The target is the damage-inducible protein DinB from Cafeteria roenbergensis, possibly a single domain of it, and the binder is a nanobody of 125 residues. All structures here are models, so every effect on binding is a prediction and not a measurement.

Target sequence: MRAHLIRMSQYHRWAGLRTFDAVAALPAPEAAAGLPFHSVQGTLFHLVLADALWLGRIAGAGAVPEVVPLSLEEAASLWQAERPEIWTEKAPGLDAMREMHDALCTAWDGLLDASTEDSLAAPFRYRNTRGDALEKVLGPVLAHVFNHGTHHRGQVSAALTAAGLPYPVLDLLYFMDAAA

Starting nanobody: QVQLVESGGGVVQTGDSLMLSCTVSGHTFSVLSLGWFRQTPRKQREFVAAINADGSITIYGNSVKGRFTVSRDNAKNMVYLRMNSLKPEDTAVYFCAVLAIGRTDYARREDYDYWGQGTQVTVSS

Predicted structure:
């Protein structure tokens, strides 16, 4: 499990950076795009904040890089809002979010470097954004974080195509070949 | 992967102060929670103190509360244990350890994945 999660963390960084680079060609990343988080910009902000929340749950609030400008409480409040437009309204610029993504991935690398097969197989307790107490196995939670990134990058790729722009090649096997 | 090296142990007298240091190797330090444990011959490792990644949570064993202070310097990759009002009962090998990721039971030694080699503290009467 550990070796696979390390690979997926490295892919998560690579795929995210390629996505931010492709999105730079959009003239209006804040425009409504028919996405659950309103826009391309809002979707990317959702990804960044979801990473920050999960990192804070797993390693504590102090593990979240300082470049992320929101507290975990402030980040969680966006999930409590009933308006998708809030994700666009609160989003920082694309360059700032790219920096946040890269810093979060460095923290993921550090966390996974400290992990063991035993720690990944063990129970993990946290509270969701509604305050419910939950228990999961830690390894699958990390797999969810990286899968969540892949899910929303698919939405962003579709939005790029709808705007008449090329989408980035994000195939996992392509990453594995480029990393070799 | 993670390596820990304790230093600062030695022989002191009852009532003295001593500061232990632990250097944690690598760029992972800022995401780690760390603990101090101590061991005497024929006993299990006893929890002494712990500190979370940003230092906002510190926890102490009952026998050291009010006398010992744990702190960290993330810029130097170091965690410290300041020991005041030392007693002969504080004589032990002191270990720095890393709490397993995702754990919050700071006093449970079974939840620590990486351990230093230890440093001897001897408190004479």
């Amino acid at each position: 499990m550990r070796a696979h999660l390390i690979r997926m963390s490295q892919y998560h960084r690579w795929a995210g950076l390629r996505t931010f680079d492709a999105v730079a060609a959009l003239p209006a990343p804040e425009a409504a795009a028919g996405l659950p988080f309103h826009s391309v910009q809002g979707t990317l902000f959702h990804l960044v904040l979801a990473d920050a929340l999960w990192l804070g749950r797993i390693a504590g609030a102090g593990a979240v890089p300082e470049v992320v400008p929101l507290s975990l409480e402030e980040a969680a409040s966006l999930w409590q809002a009933e308006r998708p437009e809030i994700w666009t309204e609160k989003a920082p610029g694309l360059d700032a979010m790219r920096e946040m993504h890269d810093a979060l991935c460095t923290a993921w690398d550090g966390l996974l470097d400290a992990s063991t097969e035993d720690s990944l197989a063990a129970p993990f307790r946290y509270r969701n954004t509604r305050g419910d107490a939950l228990e999961k196995v830690l390894g699958p939670v990390l797999a969810h974080v990286f899968n969540h990134g892949t899910h929303h990058r698919g939405q962003v790729s579709a939005a790029l195509t709808a705007a008449g722009l090329p989408y980035p090649v994000l195939d996992l096997l392509y990453f594995m070949d480029a990393a070799a | 992967q993670v390596q820990l090296v304790e230093s600062g142990g030695g022989v002191v007298q009852t009532g003295d102060s001593l500061m232990l240091s632990c250097t944690v190797s690598g760029h992972t330090f800022s995401v780690l929670s760390l603990g101090w444990f101590r061991q005497t011959p024929r006993k299990q490792r006893e929890f002494v103190a712990a500190i979370n990644a940003d230092g906002s949570i510190t926890i102490y064993g009952n026998s050291v509360k009010g006398r010992f202070t744990v702190s960290r310097d993330n810029a130097k990759n170091m965690v410290y244990l300041r020991m005041n009002s030392l007693k002969p009962e504080d004589t032990a090998v002191y270990f720095c350890a890393v709490l397993a990721i995702g754990r919050t039971d700071y006093a449970r030694r079974e939840d620590y994945d990486y351990w230093g080699q230890g440093t001897q503290v001897t408190v004479s009467s």

Residues are numbered sequentially along each chain, without an antibody numbering scheme. The starting design sits on a largely helical face of the target. In CDR1, Thr28 rests on the target's Gly110 and Asp113, and Val31 on its Ala63, Ala107 and Leu111. Asp54 of CDR2 lies against the target's Gly62.

In CDR3, Ile101 packs against the target's Leu111, Ser115 and Leu138, while Gly102 forms a backbone-to-backbone hydrogen bond with its Ile58. The nanobody has an Asp113 of its own, which meets the target's Thr116. Binder Tyr114 and the framework residue Val2 both lean on the target's Ala114.

Each candidate is made from the best design so far, called the parent sequence, and is compared with it.

## Candidate 1: Y114D

With Y114D in CDR3, computed binding goes down sharply. In the parent sequence, binder Tyr114 packs on the target's Ala114 and hydrogen-bonds to its backbone. With aspartate, the model cannot place the nanobody with confidence, so the new contacts are unknown. A short, charged side chain is plausibly a poor substitute for a ring that covers a nonpolar surface. Tyr114 stays.

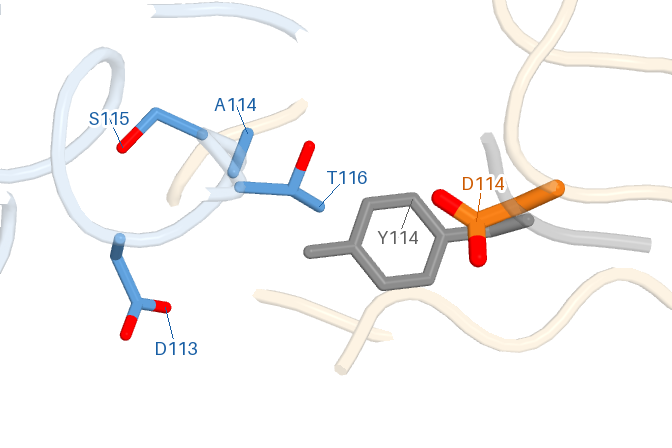
Y114D beside target Asp113, Ala114, Ser115 and Thr116, with the old side chain in gray, the new one in orange and the target's residues in blue. Here and below, any dashes link polar atoms that lie close in one sampled model; a bond that most other predictions lack is treated as absent in the text.

## Candidate 2: R103N

The CDR3 edit R103N ranks lower. Binder Arg103 only brushes the target's Ala122 and Pro123, and asparagine makes no lasting contact at all. Arginine's reach may be useful at this edge of the site, though such light contact explains little. The edit is dropped.

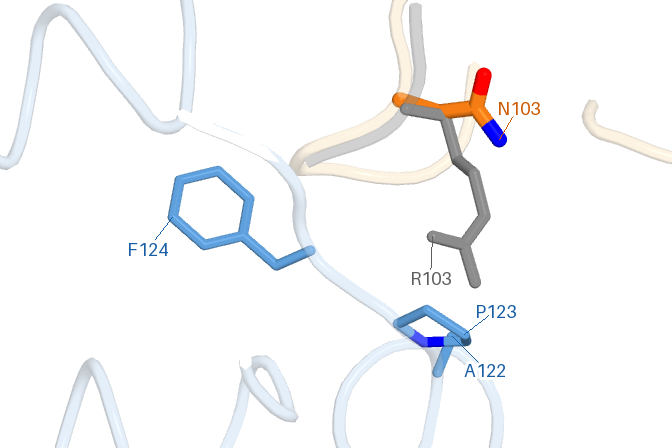
R103N near target Ala122, Pro123 and Phe124.

## Candidate 3: S33R

S33R, in CDR1, is expected to help. Binder Ser33 has no consistent contact with the target, whereas arginine reaches its Ala59 and packs there. Other contacts appear too: binder His27 gains a backbone hydrogen bond to the target's Asp113, Val31 meets Gly110, and Ala53 meets Ala63.

No salt bridge is involved, so the gain probably comes from a long side chain filling a gap and settling the neighboring loops. This candidate becomes the parent sequence.

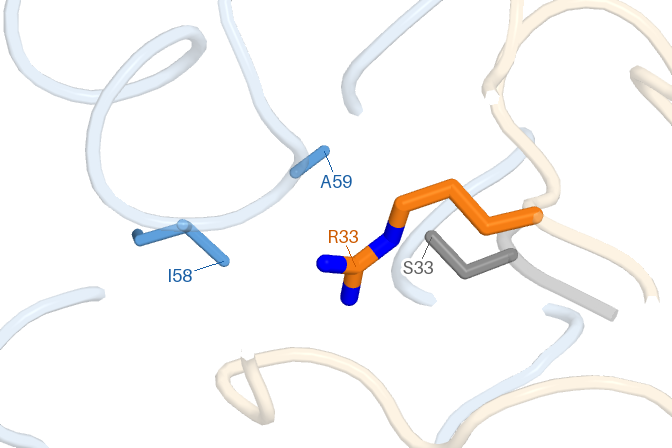
S33R with target Ile58 and Ala59.

## Candidate 4: I101F

Placing phenylalanine in CDR3 with I101F makes the design rank worse. Binder Ile101 lies among the target's Leu111, Ser115 and Leu138. The ring keeps Leu111 but trades the others for Ile58, Ala59 and Ala114, and binder Val31 loses its own contact with Leu111. Both side chains are hydrophobic, so shape is the likely issue: the flat ring seems to sit differently and disturb a neighbor. Ile101 is retained.

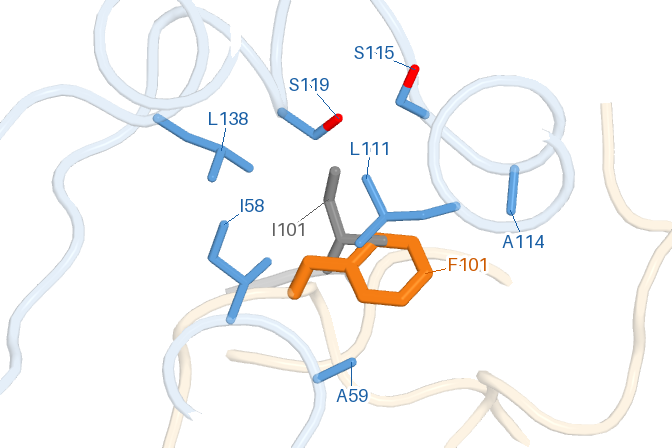
I101F among target Ile58, Ala59, Leu111, Ala114, Ser115, Ser119 and Leu138.

## Candidate 5: G102A

The CDR3 edit G102A is expected to hurt a great deal. The backbone hydrogen bond to the target's Ile58 survives, and the new methyl group adds packing on its Phe124 and Leu138, so the contacts do not account for the loss. Glycine permits close approaches and backbone angles that alanine does not, and the loop may need that freedom here. Gly102 stays.

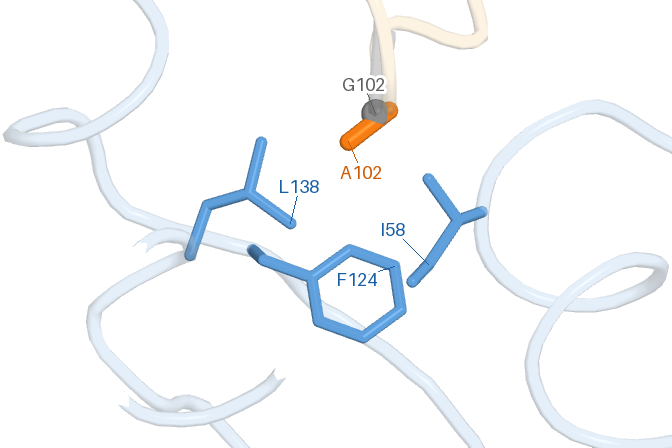
G102A with target Ile58, Phe124 and Leu138.

## Candidate 6: D113T

D113T, in the nanobody's CDR3, ranks far lower. Binder Asp113 now only grazes the target's Ala114, Thr116 and Ser119, and threonine has no stable contact. Further away, binder His27 loses its backbone hydrogen bond to the target's Asp113, and Arg103 loses a hydrogen bond to the backbone of the target's Pro123. These distant losses suggest that the aspartate helps hold the loops in position. The parent sequence is unchanged.

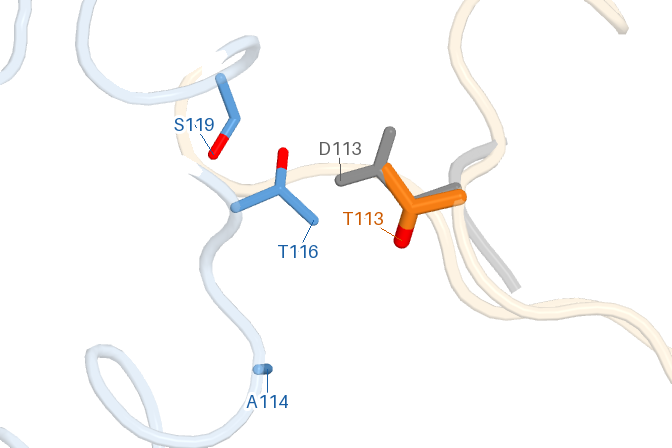
Binder edit D113T near target Ala114, Thr116 and Ser119.

## Candidate 7: Y114D with Arg33 present

Y114D returns, now in a parent sequence carrying Arg33, and computed binding falls steeply. Here binder Tyr114 packs on the target's Ala114 and hydrogen-bonds to the backbone of Ala114 and Ser115. Aspartate scarcely reaches Ala114, and the bond from binder His27 to the target's Asp113 disappears. A carboxylate cannot donate hydrogen bonds to backbone carbonyls or cover a surface as a ring does, which may explain the result in both backgrounds. The edit is discarded.

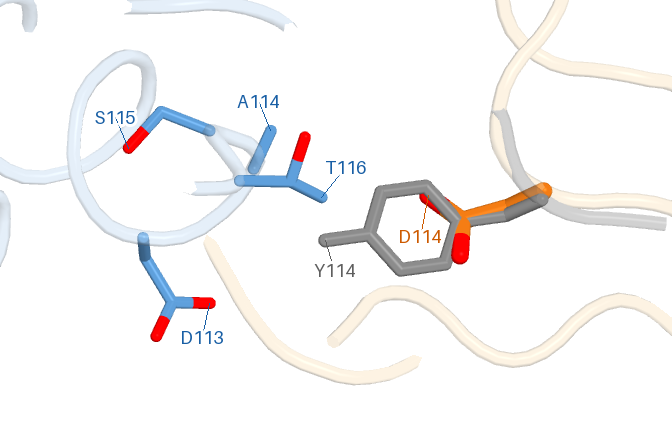
Y114D in the Arg33 background, beside target Asp113, Ala114, Ser115 and Thr116.

## Candidate 8: T28S

Computed binding goes up with T28S in CDR1. In the parent sequence, binder Thr28 hydrogen-bonds to the backbone of the target's Thr106. Serine instead packs on the target's Gly110 and hydrogen-bonds to its backbone and to Asp113, while binder His27 gives up its hold on that aspartate.

Glycine leaves a helix backbone exposed, and a hydroxyl without threonine's neighboring methyl can probably nestle closer to it. Ser28 is carried forward.

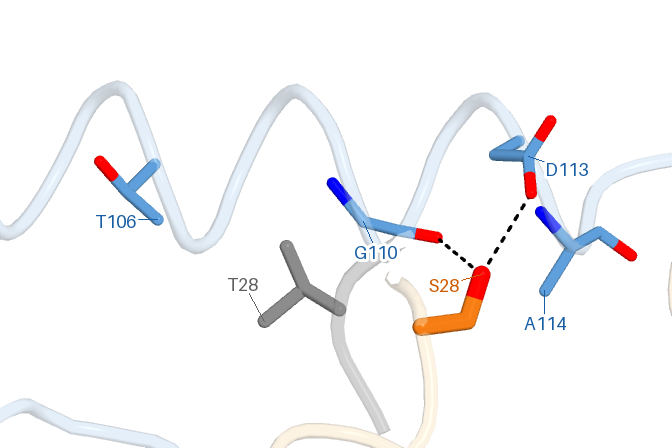
T28S with target Thr106, Gly110, Asp113 and Ala114.

## Candidate 9: H27K, S30P and D54N

H27K and S30P in CDR1, together with D54N in CDR2, rank higher. Binder His27 has only slight contact with the target's Gly110 and Asp113, while lysine packs along its Asp109 and Asp113. Position 30 skims the target's Ala63 as either serine or proline, and position 54 stays on its Gly62.

Lysine suits an acidic patch, proline may stiffen the loop, and asparagine removes a charge while keeping the shape. Because the edits arrive together, none can be given the credit. All three enter the parent sequence.

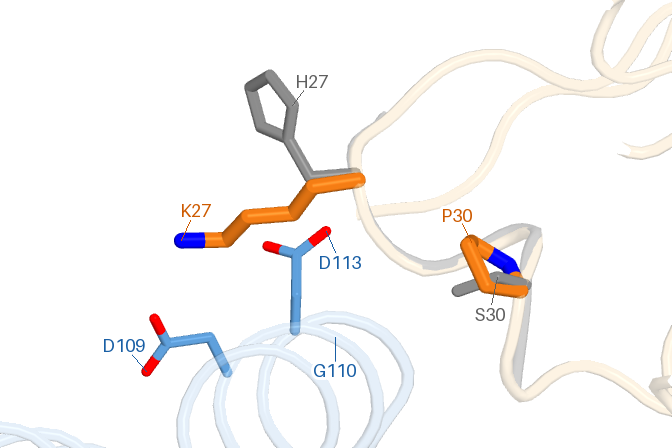
H27K and S30P, with target Asp109, Gly110 and Asp113.

## Candidate 10: D113F

The nanobody ranks worse with D113F in CDR3. Its Asp113 lightly touches the target's Ala114, Thr116 and Ser119, and phenylalanine merely brushes Ala114 and Thr116. The large ring finds no real packing, and the contacts say little about the decline. As with threonine, a lost role in shaping the loop is one possible reading. The aspartate remains.

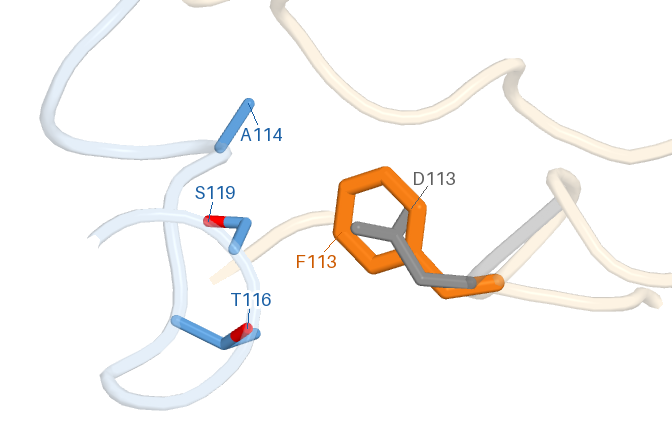
Binder edit D113F near target Ala114, Thr116 and Ser119.

## Candidate 11: N54Q

N54Q in CDR2 is expected to hurt. Asparagine and glutamine both pack on the target's Gly62, so the contacts offer no explanation. Glutamine's extra methylene may add flexibility without adding anything to grip. Asn54 is kept.

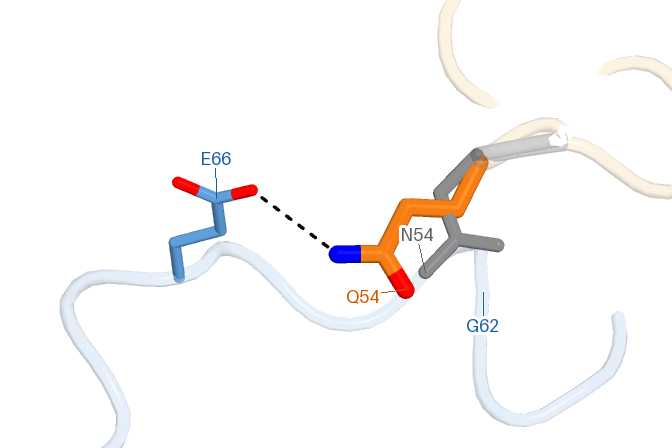
N54Q with target Gly62 and Glu66.

## Candidate 12: S28T

Restoring threonine to CDR1 with S28T ranks lower. Binder Ser28 now hydrogen-bonds to the target's Asp113 and to the backbone of Gly110 and Ala114. Threonine packs on Gly110 and Asp113 without those bonds, and binder Lys27 comes away from the target's Asp109 and Asp113. Serine thus outranks threonine in two backgrounds, consistent with the methyl group keeping the hydroxyl from its partners. Ser28 stays.

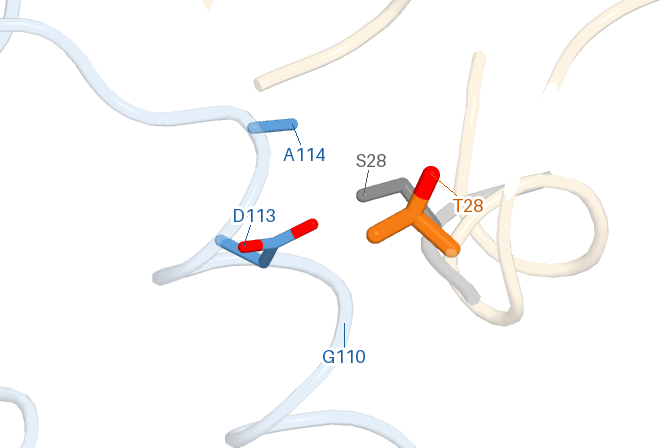
S28T with target Gly110, Asp113 and Ala114.

## Candidate 13: K27T, P30E and A53T

Combining K27T and P30E in CDR1 with A53T in CDR2 sends computed binding far down. Binder position 27 exchanges packing on the target's aspartates for a hydrogen bond to the Gly110 backbone, and Glu30 loses proline's faint contact with the target's Ala63. Binder Thr53 still packs on Ala63, but replaces alanine's packing on Gly62 with hydrogen bonds to the backbone of Gly62 and Ala63.

In CDR3, binder Asp113 gains packing on the target's Thr116, and Tyr114 a bond to the Ser115 backbone. However, binder Ser28 lets go of Gly110, and Gln1 loses a backbone hydrogen bond to the target's Asp113. The disturbance of CDR1 may outweigh the gains, but no single edit can be blamed. None is kept.

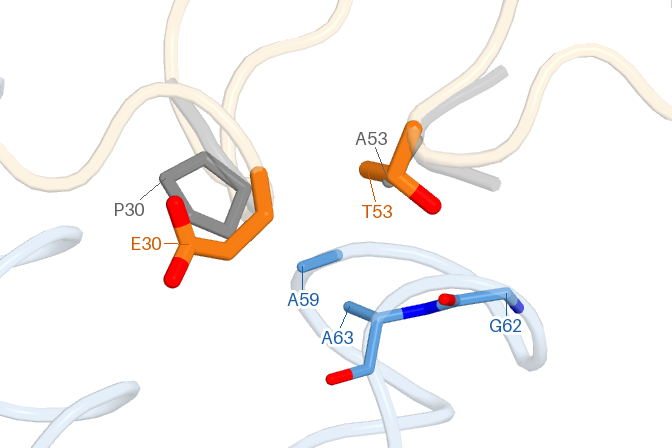
A53T and P30E, with target Ala59, Gly62 and Ala63.

## Candidate 14: K27R

K27R in CDR1 leaves computed binding about the same. Arginine packs on the target's Asp109 and Asp113 as lysine does, and forms salt bridges with them. Meanwhile, binder Gln1 and Ser28 lose their hydrogen bonds to that same Asp113. Several groups appear to compete for one aspartate, so gains and losses may cancel. The parent sequence keeps Lys27.

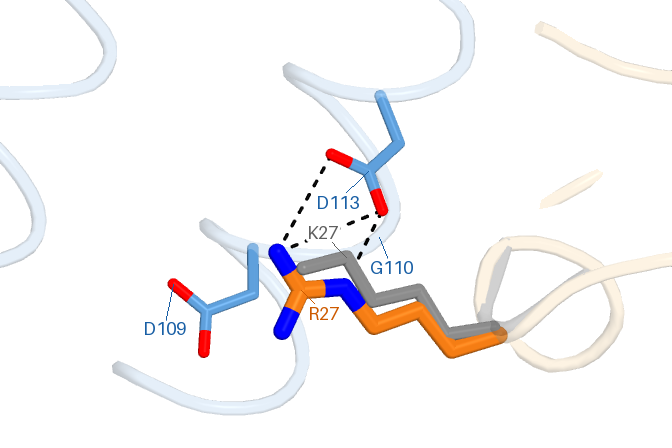
K27R with target Asp109, Gly110 and Asp113.

## Candidate 15: S28Q, I101V and Y114H

S28Q in CDR1, with I101V and Y114H in CDR3, ranks far worse. Binder Gln28 packs on the target's Gly110 and Asp113 but lacks serine's hydrogen bonds. Val101 keeps isoleucine's partners and adds the target's Ala114. His114 preserves the bond to the Ala114 backbone but loses tyrosine's packing on Ala114 and Thr116. Binder Gln1 and Lys27 also lose their contacts with the target's aspartates.

The changes at positions 28 and 114 echo earlier losses, though their shares cannot be separated from that of I101V. The edits are set aside.

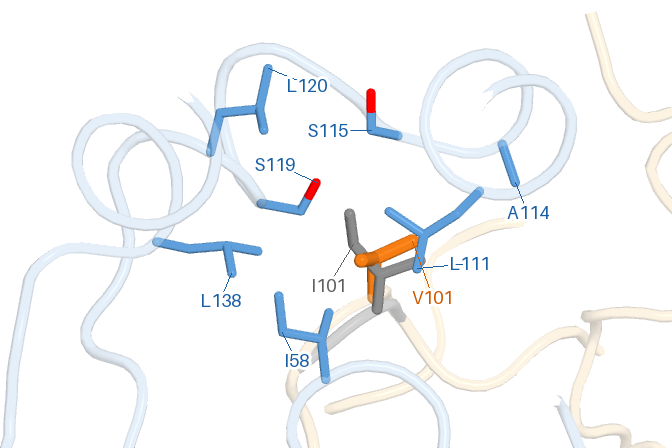
I101V among target Ile58, Leu111, Ala114, Ser115, Ser119, Leu120 and Leu138.

## The resulting design

The best design is candidate 9, which carries H27K, T28S, S30P, S33R and D54N. It ranks far higher than the starting nanobody, and its interface is predicted with confidence.

Final nanobody: QVQLVESGGGVVQTGDSLMLSCTVSGKSFPVLRLGWFRQTPRKQREFVAAINANGSITIYGNSVKGRFTVSRDNAKNMVYLRMNSLKPEDTAVYFCAVLAIGRTDYARREDYDYWGQGTQVTVSS

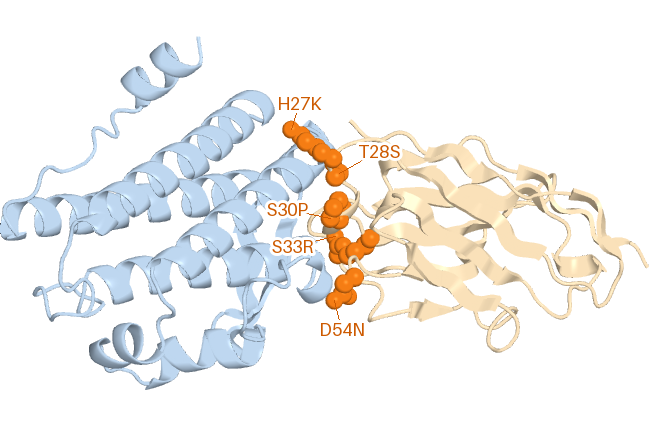
The whole final complex, with the target in pale blue, the nanobody in pale orange and the side chains that differ from the start as orange spheres.

The predictions favor a binder that fits closely against the target's small helical residues and their backbone. In CDR1, they favor serine at position 28, bonding around the target's Gly110 and Asp113, and arginine at 33, reaching its Ala59. Lysine and arginine serve about equally at 27, beside the target's Asp109 and Asp113. In CDR2, asparagine is preferred to glutamine at 54. The separate value of the edits at 27, 30 and 54 over the starting residues remains unknown.

In CDR3, the predictions favor the original residues: branched Ile101 against the target's Leu111 and Leu138, Gly102 bonded to the backbone of its Ile58, and Tyr114 over its Ala114. Binder Arg103 and Asp113 are also preferred to the replacements tried, despite their light contacts and the like charge of the target's Arg125 near Arg103.

The models argue against extra bulk at binder positions 28, 101 and 102, and against a short acidic side chain at 114. On this surface, an added contact is no guarantee of better predicted binding, especially when it costs a neighboring residue its hold.